Scientist: How does a small protein grip a surface where greasy side chains lie among polar and charged ones, without burying a polar group that has no partner?

Colleague: That is the problem at this largely helical site on the mannosylglycerate hydrolase MGH1-like glycoside hydrolase domain-containing protein from a Candidatus Saccharibacteria bacterium. All structures and outcomes here are computed, and none is confirmed by experiment.

Scientist: The target sequence is: MTHHLIKVPTVATLLPLYAGTIDKERAEKLVKLLENQHAFGPAYPAPSVPTNSFWFRPKLYWQGPTWVNINWLIIEGLKQYGFKKHAEALTESTLEMVKKSGCYEYFDPLTGEPAGAANFSWTAALVIDLLKSAKSSR

Our first template, a 77-residue minibinder, is: QSEIDRMLDRVKAEIEYLEKNGPDAKELLRLPFYLLVSYEEFSKRMSPADLERFEKLQERFNRFASEQARKELEAAQ

Structure prediction before any mutation:
Amino acid sequence: MTHHLIKVPTVATLLPLYAGTIDKERAEKLVKLLENQHAFGPAYPAPSVPTNSFWFRPKLYWQGPTWVNINWLIIEGLKQYGFKKHAEALTESTLEMVKKSGCYEYFDPLTGEPAGAANFSWTAALVIDLLKSAKSSR
Amino acid sequence: QSEIDRMLDRVKAEIEYLEKNGPDAKELLRLPFYLLVSYEEFSKRMSPADLERFEKLQERFNRFASEQARKELEAAQ
């Protein structure tokens, strides 16, 4: 039963944090996955596929790379459940990738190196939102 | 064709508005969505000239949005 639920895990596993429909105990279990460098917690989280997955490819579109739009959803979810330090850390790593390389479509979760399309307007818009939120929480 | 011209004119006007007034995140998200939907609806009916105009407008917006993000990141230092 649980075998089928984890057979091909993706970063969508963390999105119930954004939906707000799970209890605190389940939210804490998802945070543990985000803390685990061998799952969703490498240097530049959150990879679209866990870093220990056979299918993980760090620069292959939806099969490993970190996406700023997904990080934005996870950050909002972390705030929603009161995981303030985790939200701040994920915000900082997200902003670091974009500051270093520019507004790219997605990023290598191990190195923060960019991939996909440059000048990606979704990344730009969400970076601006994250910066405003970070200023407000200071 | 008049639908395509109106779409292209609207995109241009929205880009000019954002360039003049300085966007927030919500405004920057609206235009990419409109561009996606417009491409899906009109791409098979756009002439090569219409498509080139569409693509140039998209590139103009993408560079503007990315430059705004870069400026905000730099100011946050």

What does Arg63Thr do, in the binder's third helix?

Colleague: It is computed to be neutral, so the template stays. The starting design has no reliably predicted placement on the target, which leaves Arg63 with no contacts to compare. Thr63 only grazes the target's Asn119.

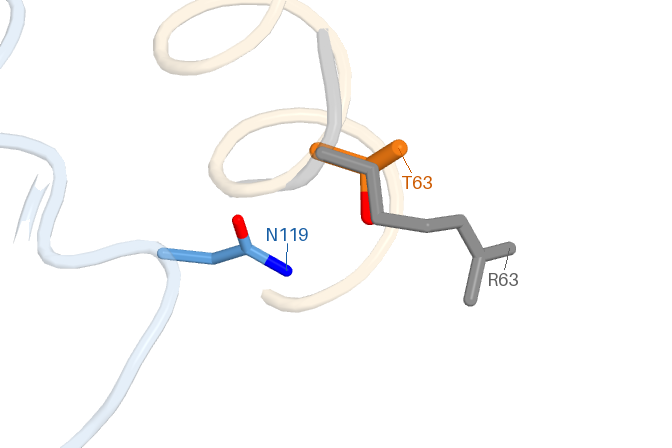
Arg63Thr near Asn119, with the old side chain in gray, the new one in orange and target residues in blue. These views use one predicted model apiece and draw its polar contacts as dashes; some don't hold up in repeat predictions, and the text doesn't count them.

Scientist: And Phe61Arg, in the same helix?

Colleague: That mutant is computed to be unfavorable. An aromatic ring gives way to a flexible, charged side chain, but neither version settles into a dependable position, so contacts cannot explain the result.

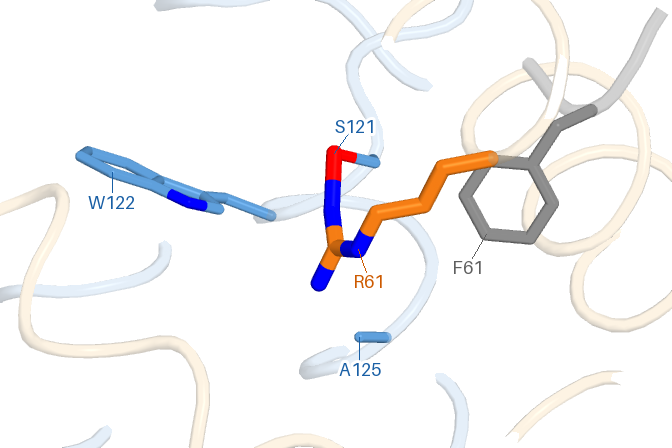
Phe61Arg, with the target's Ser121, Trp122 and Ala125.

Scientist: What about Leu73Ser, farther along?

Colleague: This too is computed to be unfavorable, and the placement remains uncertain. Serine offers less nonpolar surface than leucine and favors helices less, though either explanation is a guess.

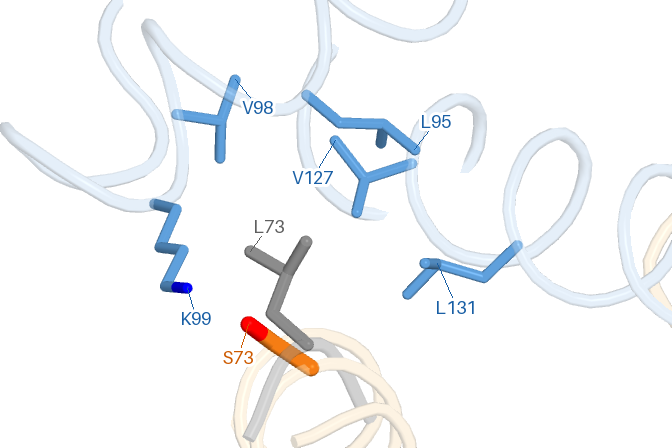
Leu73Ser, with the target's Leu95, Val98, Lys99, Val127 and Leu131.

Scientist: What happens with Pro32Ile, in the second helix?

Colleague: It is computed to be strongly favorable and becomes the template. The binder now has a credible placement, with Ile32 lying against the target's Ser121 and Trp122. Proline lacks the amide hydrogen that a helix uses for hydrogen bonding, so isoleucine may both steady the helix and supply a nonpolar partner for the tryptophan ring.

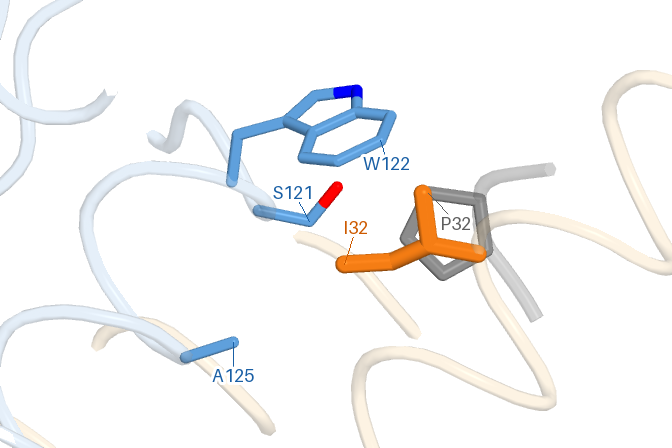
Pro32Ile, with the target's Ser121, Trp122 and Ala125.

Scientist: How does Ile32Val compare?

Colleague: Shortening the side chain is computed to be unfavorable. Valine still meets Ser121 and Trp122, and the target's Ser121 gains a hydrogen bond from the binder's Asn62 and a contact with its Ala65. However, the binder's Leu29 loses Trp122. Since valine also restores the amide hydrogen, I infer that isoleucine's extra carbon matters for the fit.

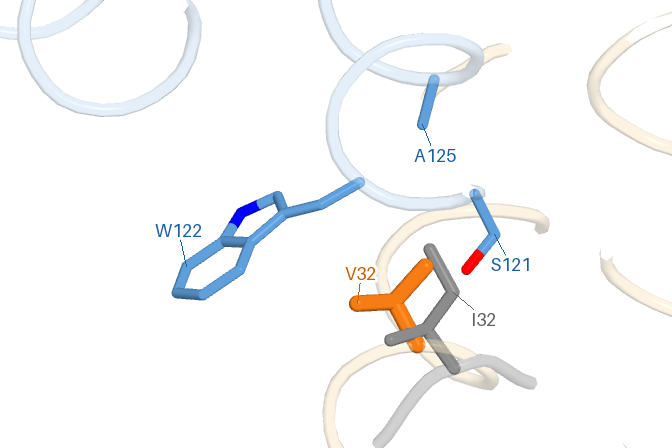
Ile32Val, with the target's Ser121, Trp122 and Ala125.

Scientist: And Leu36Glu, one turn along?

Colleague: The replacement is computed to be favorable, and the template now carries Ile32 and Glu36. Leucine has no consistent partner on the target, whereas glutamate rests against Trp122 and hydrogen-bonds to it. Tryptophan's ring NH is a donor, which plausibly suits a carboxylate. Elsewhere, the binder's Gln77 gains a hydrogen bond to the target's Lys99.

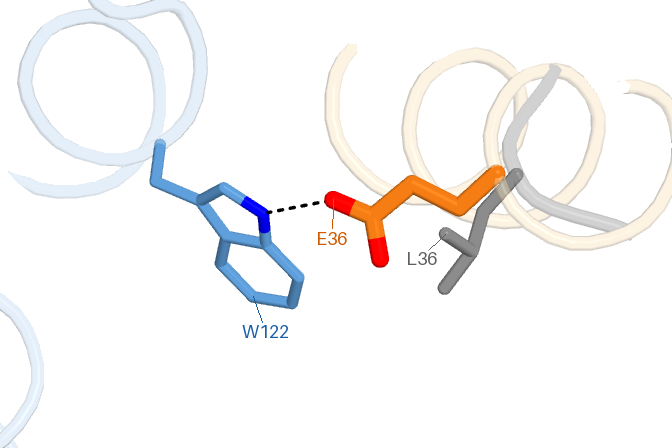
Leu36Glu, with the target's Trp122.

Scientist: What about Ala25Ile, earlier in that helix?

Colleague: That is computed to be unfavorable. Alanine sits against the target's Asp129. Isoleucine keeps that contact and reaches the target's Ala125, but the binder's Leu29 loses Ala125. The added bulk may displace a well-seated neighbor.

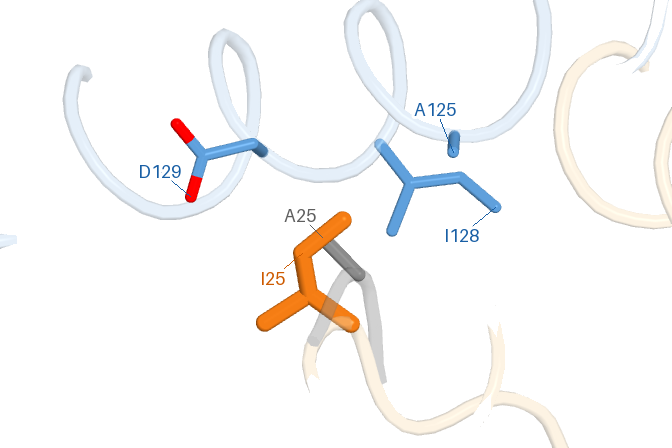
Ala25Ile, with the target's Ala125, Ile128 and Asp129.

Scientist: Returning to the third helix, what does Phe61Asn do?

Colleague: It is computed to be strongly unfavorable. In this template Phe61 leans on the target's Ser121, and with asparagine the binder no longer has a trustworthy placement. Together with the arginine mutant, this suggests that the position needs a large nonpolar side chain.

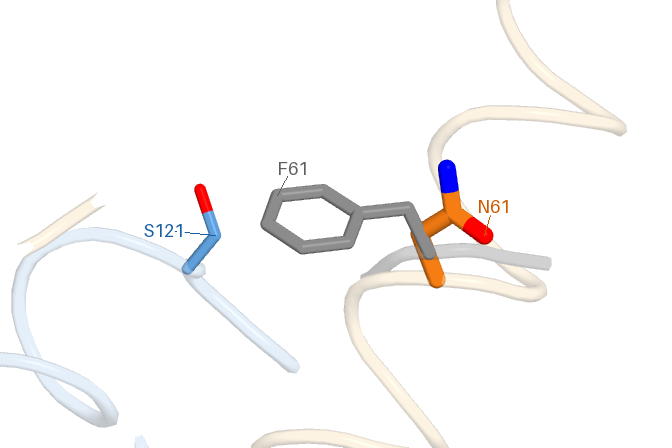
Phe61Asn, with the target's Ser121.

Scientist: And Lys12Glu, in the first helix?

Colleague: The charge reversal is computed to be neutral, so Lys12 stays. Neither side chain keeps up any contact with the target. The hydrogen bond between the binder's Gln77 and the target's Lys99 disappears, which hints that it contributes little.

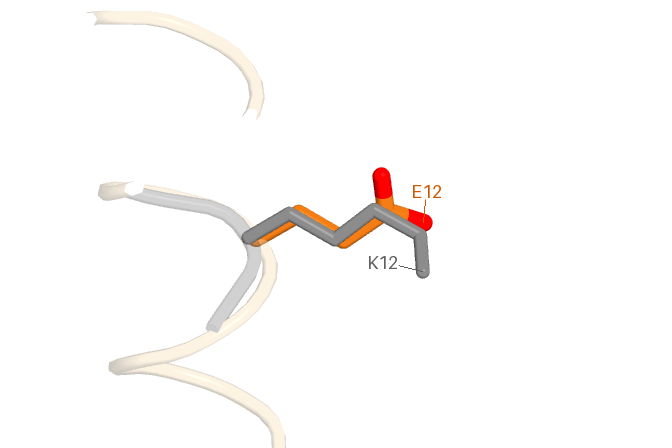
Lys12Glu, with no target residue near enough to be drawn.

Scientist: What about Phe61Tyr?

Colleague: Adding the hydroxyl is computed to be unfavorable. Tyrosine touches Ser121 just as phenylalanine does, so the contacts leave the difference unexplained. Every replacement tried here adds polarity, and the position may simply prefer a wholly nonpolar ring.

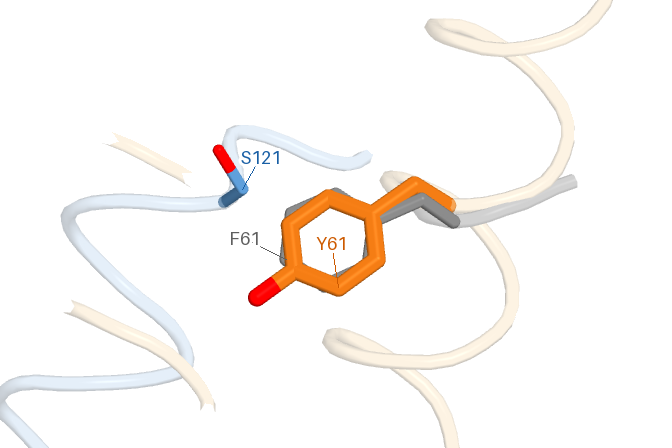
Phe61Tyr, with the target's Ser121.

Scientist: How does Ala25Arg fare?

Colleague: It is computed to be strongly unfavorable. Arginine keeps alanine's contact with the target's Asp129 and adds a salt bridge to it, so the contacts alone would mislead you. As with isoleucine, I suspect there is too little room, and pairing the charges does not repay the crowding.

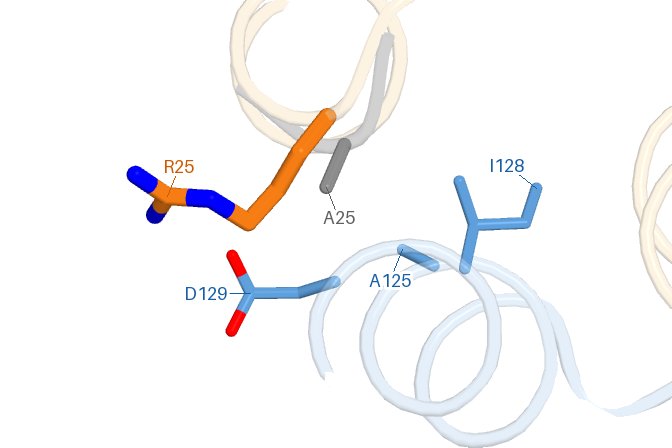
Ala25Arg, with the target's Ala125, Ile128 and Asp129.

Scientist: And Gln77Met, at the binder's C-terminus?

Colleague: This mutant is computed to be favorable, so Met77 joins Ile32 and Glu36 in the template. Glutamine touches the target's Lys99 and hydrogen-bonds to it. Methionine still touches Lys99, hydrogen-bonds to it through the backbone, and also reaches the target's Leu95. Its flexible, nonpolar side chain probably suits both the leucine and the hydrocarbon stem of the lysine.

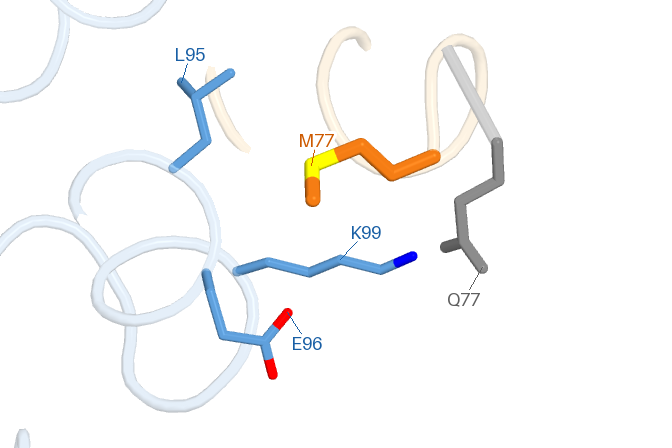
Gln77Met, with the target's Leu95, Glu96 and Lys99.

Scientist: What does Ala25Leu do?

Colleague: Leucine there is computed to be strongly unfavorable. It adds Ala125 to the existing Asp129 contact, but the binder's Leu29 loses the target's Leu126, and its Gln68 loses the target's Ile128. Isoleucine, arginine and leucine differ in branching and charge, yet all are bigger than alanine, which points to size as the likely problem.

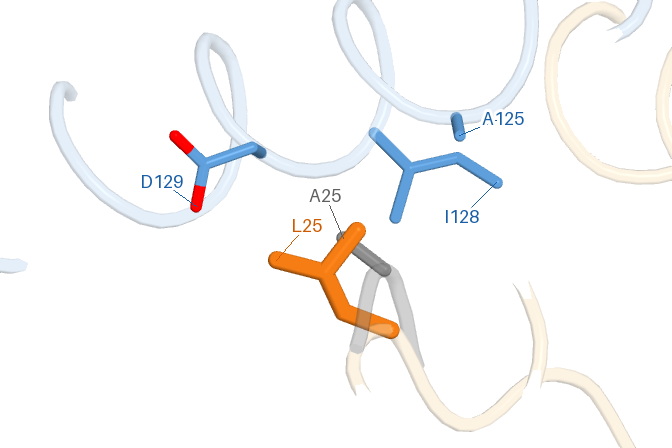
Ala25Leu, with the target's Ala125, Ile128 and Asp129.

Scientist: What about Ser66Gln, midway along the third helix?

Colleague: It is computed to be strongly unfavorable. Serine nestles against the target's Cys103 and Asn119 and hydrogen-bonds to Asn119. Glutamine touches both, but bonds to the backbone of Asn119 and Phe120 instead. The binder's Asn62 gains a hydrogen bond to the Asn119 backbone, and its Glu72 gains a salt bridge to the target's Lys135.

Meanwhile, packing is lost between the binder's Phe61, Asn62 and Gln68 and the target's Ser121, Asn119 and Ile128, respectively. The longer side chain seems to shift the helix, and the new polar links apparently cannot compensate.

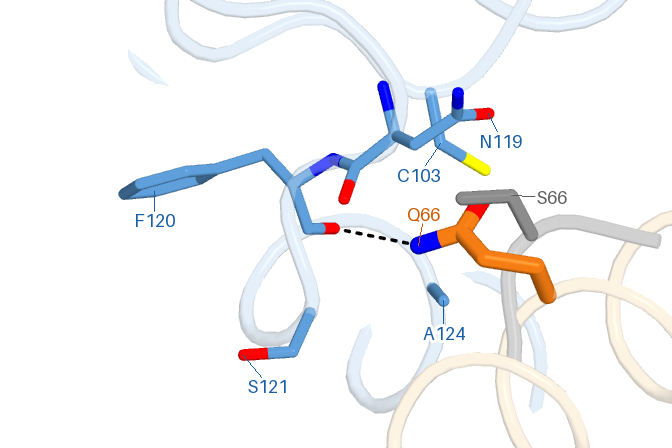
Ser66Gln, with the target's Cys103, Asn119, Phe120, Ser121 and Ala124.

Scientist: And Ala76Pro, at the end of that helix?

Colleague: That replacement is computed to be unfavorable. Alanine just brushes the target's Leu131, and proline just brushes its Lys135. The more telling change is next door, where Met77 loses Leu95 and Lys99, hydrogen bond included. Proline probably distorts the last turn and swings the methionine away.

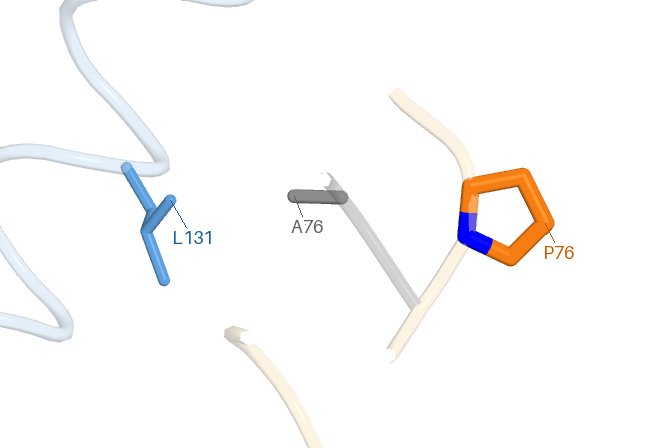
Ala76Pro, with the target's Leu131.

Scientist: What does Glu72Gln do, a turn earlier?

Colleague: Removing the charge is computed to be neutral, and the template keeps Glu72. Both side chains lie against the target's Ile128, presumably using the hydrocarbon stem they share. The binder's Gln68 loses its own contact with Ile128 at no evident cost.

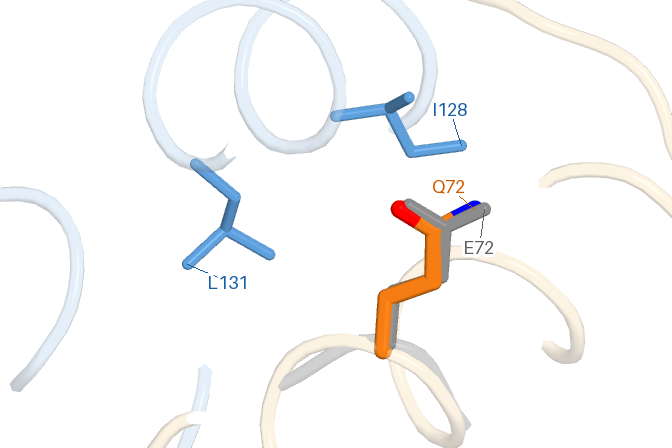
Glu72Gln, with the target's Ile128 and Leu131.

Scientist: And Asn62Leu?

Colleague: It is computed to be strongly unfavorable. Asparagine sits against the target's Asn119. Leucine meets Ser121 instead, and the binder's Phe61 loses its contact with that serine. A greasy side chain may be a poor match for this polar loop, and it seems to get in the way of the ring beside it.

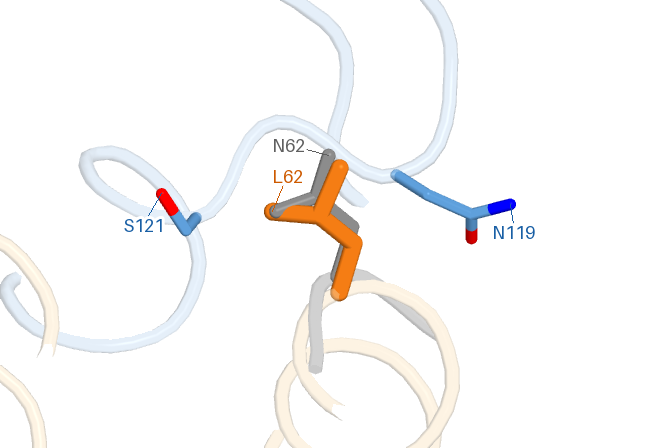
Asn62Leu, with the target's Asn119 and Ser121.

Scientist: Which design comes out best overall?

Colleague: The template carrying Pro32Ile, Leu36Glu and Gln77Met. It is computed to be far more favorable than the start, and its interface is predicted with confidence.

Its sequence is: QSEIDRMLDRVKAEIEYLEKNGPDAKELLRLIFYLEVSYEEFSKRMSPADLERFEKLQERFNRFASEQARKELEAAM

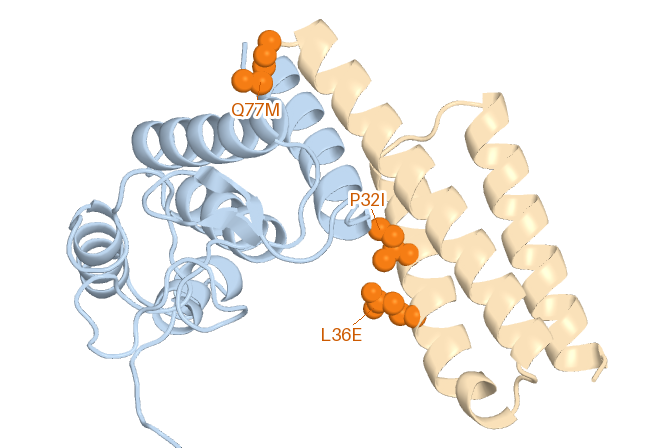
The final complex, with the target in pale blue, the binder in pale orange and the side chains that differ from the start as orange spheres.

Scientist: So what does this target want from a binder?

Colleague: The predictions favor two helices lying close against it. On the binder's second helix, they favor isoleucine at 32 against the target's Ser121 and Trp122, a hydrogen-bond acceptor such as glutamate at 36 for Trp122, and a small residue at 25 opposite Asp129. The binder's Leu28 and Leu29 cover Ala125, and Leu29 also reaches Trp122 and Leu126.

On the third helix, they favor a nonpolar ring at 61 against Ser121, and compact polar residues at 62 and 66 beside Asn119. The binder's Gln68, Ala69 and Glu72 surround Ile128, with the charge at 72 apparently optional. Its Leu73 sits among the target's Leu95, Val98, Lys99, Val127 and Leu131, and a flexible nonpolar residue at 77 extends that patch.

They disfavor bulk at 25 or 66, polarity at 61, leucine at 62, smaller side chains at 32 or 73, and proline at 32 or 76. In these predictions, an extra hydrogen bond or salt bridge does not make up for disturbing a close fit.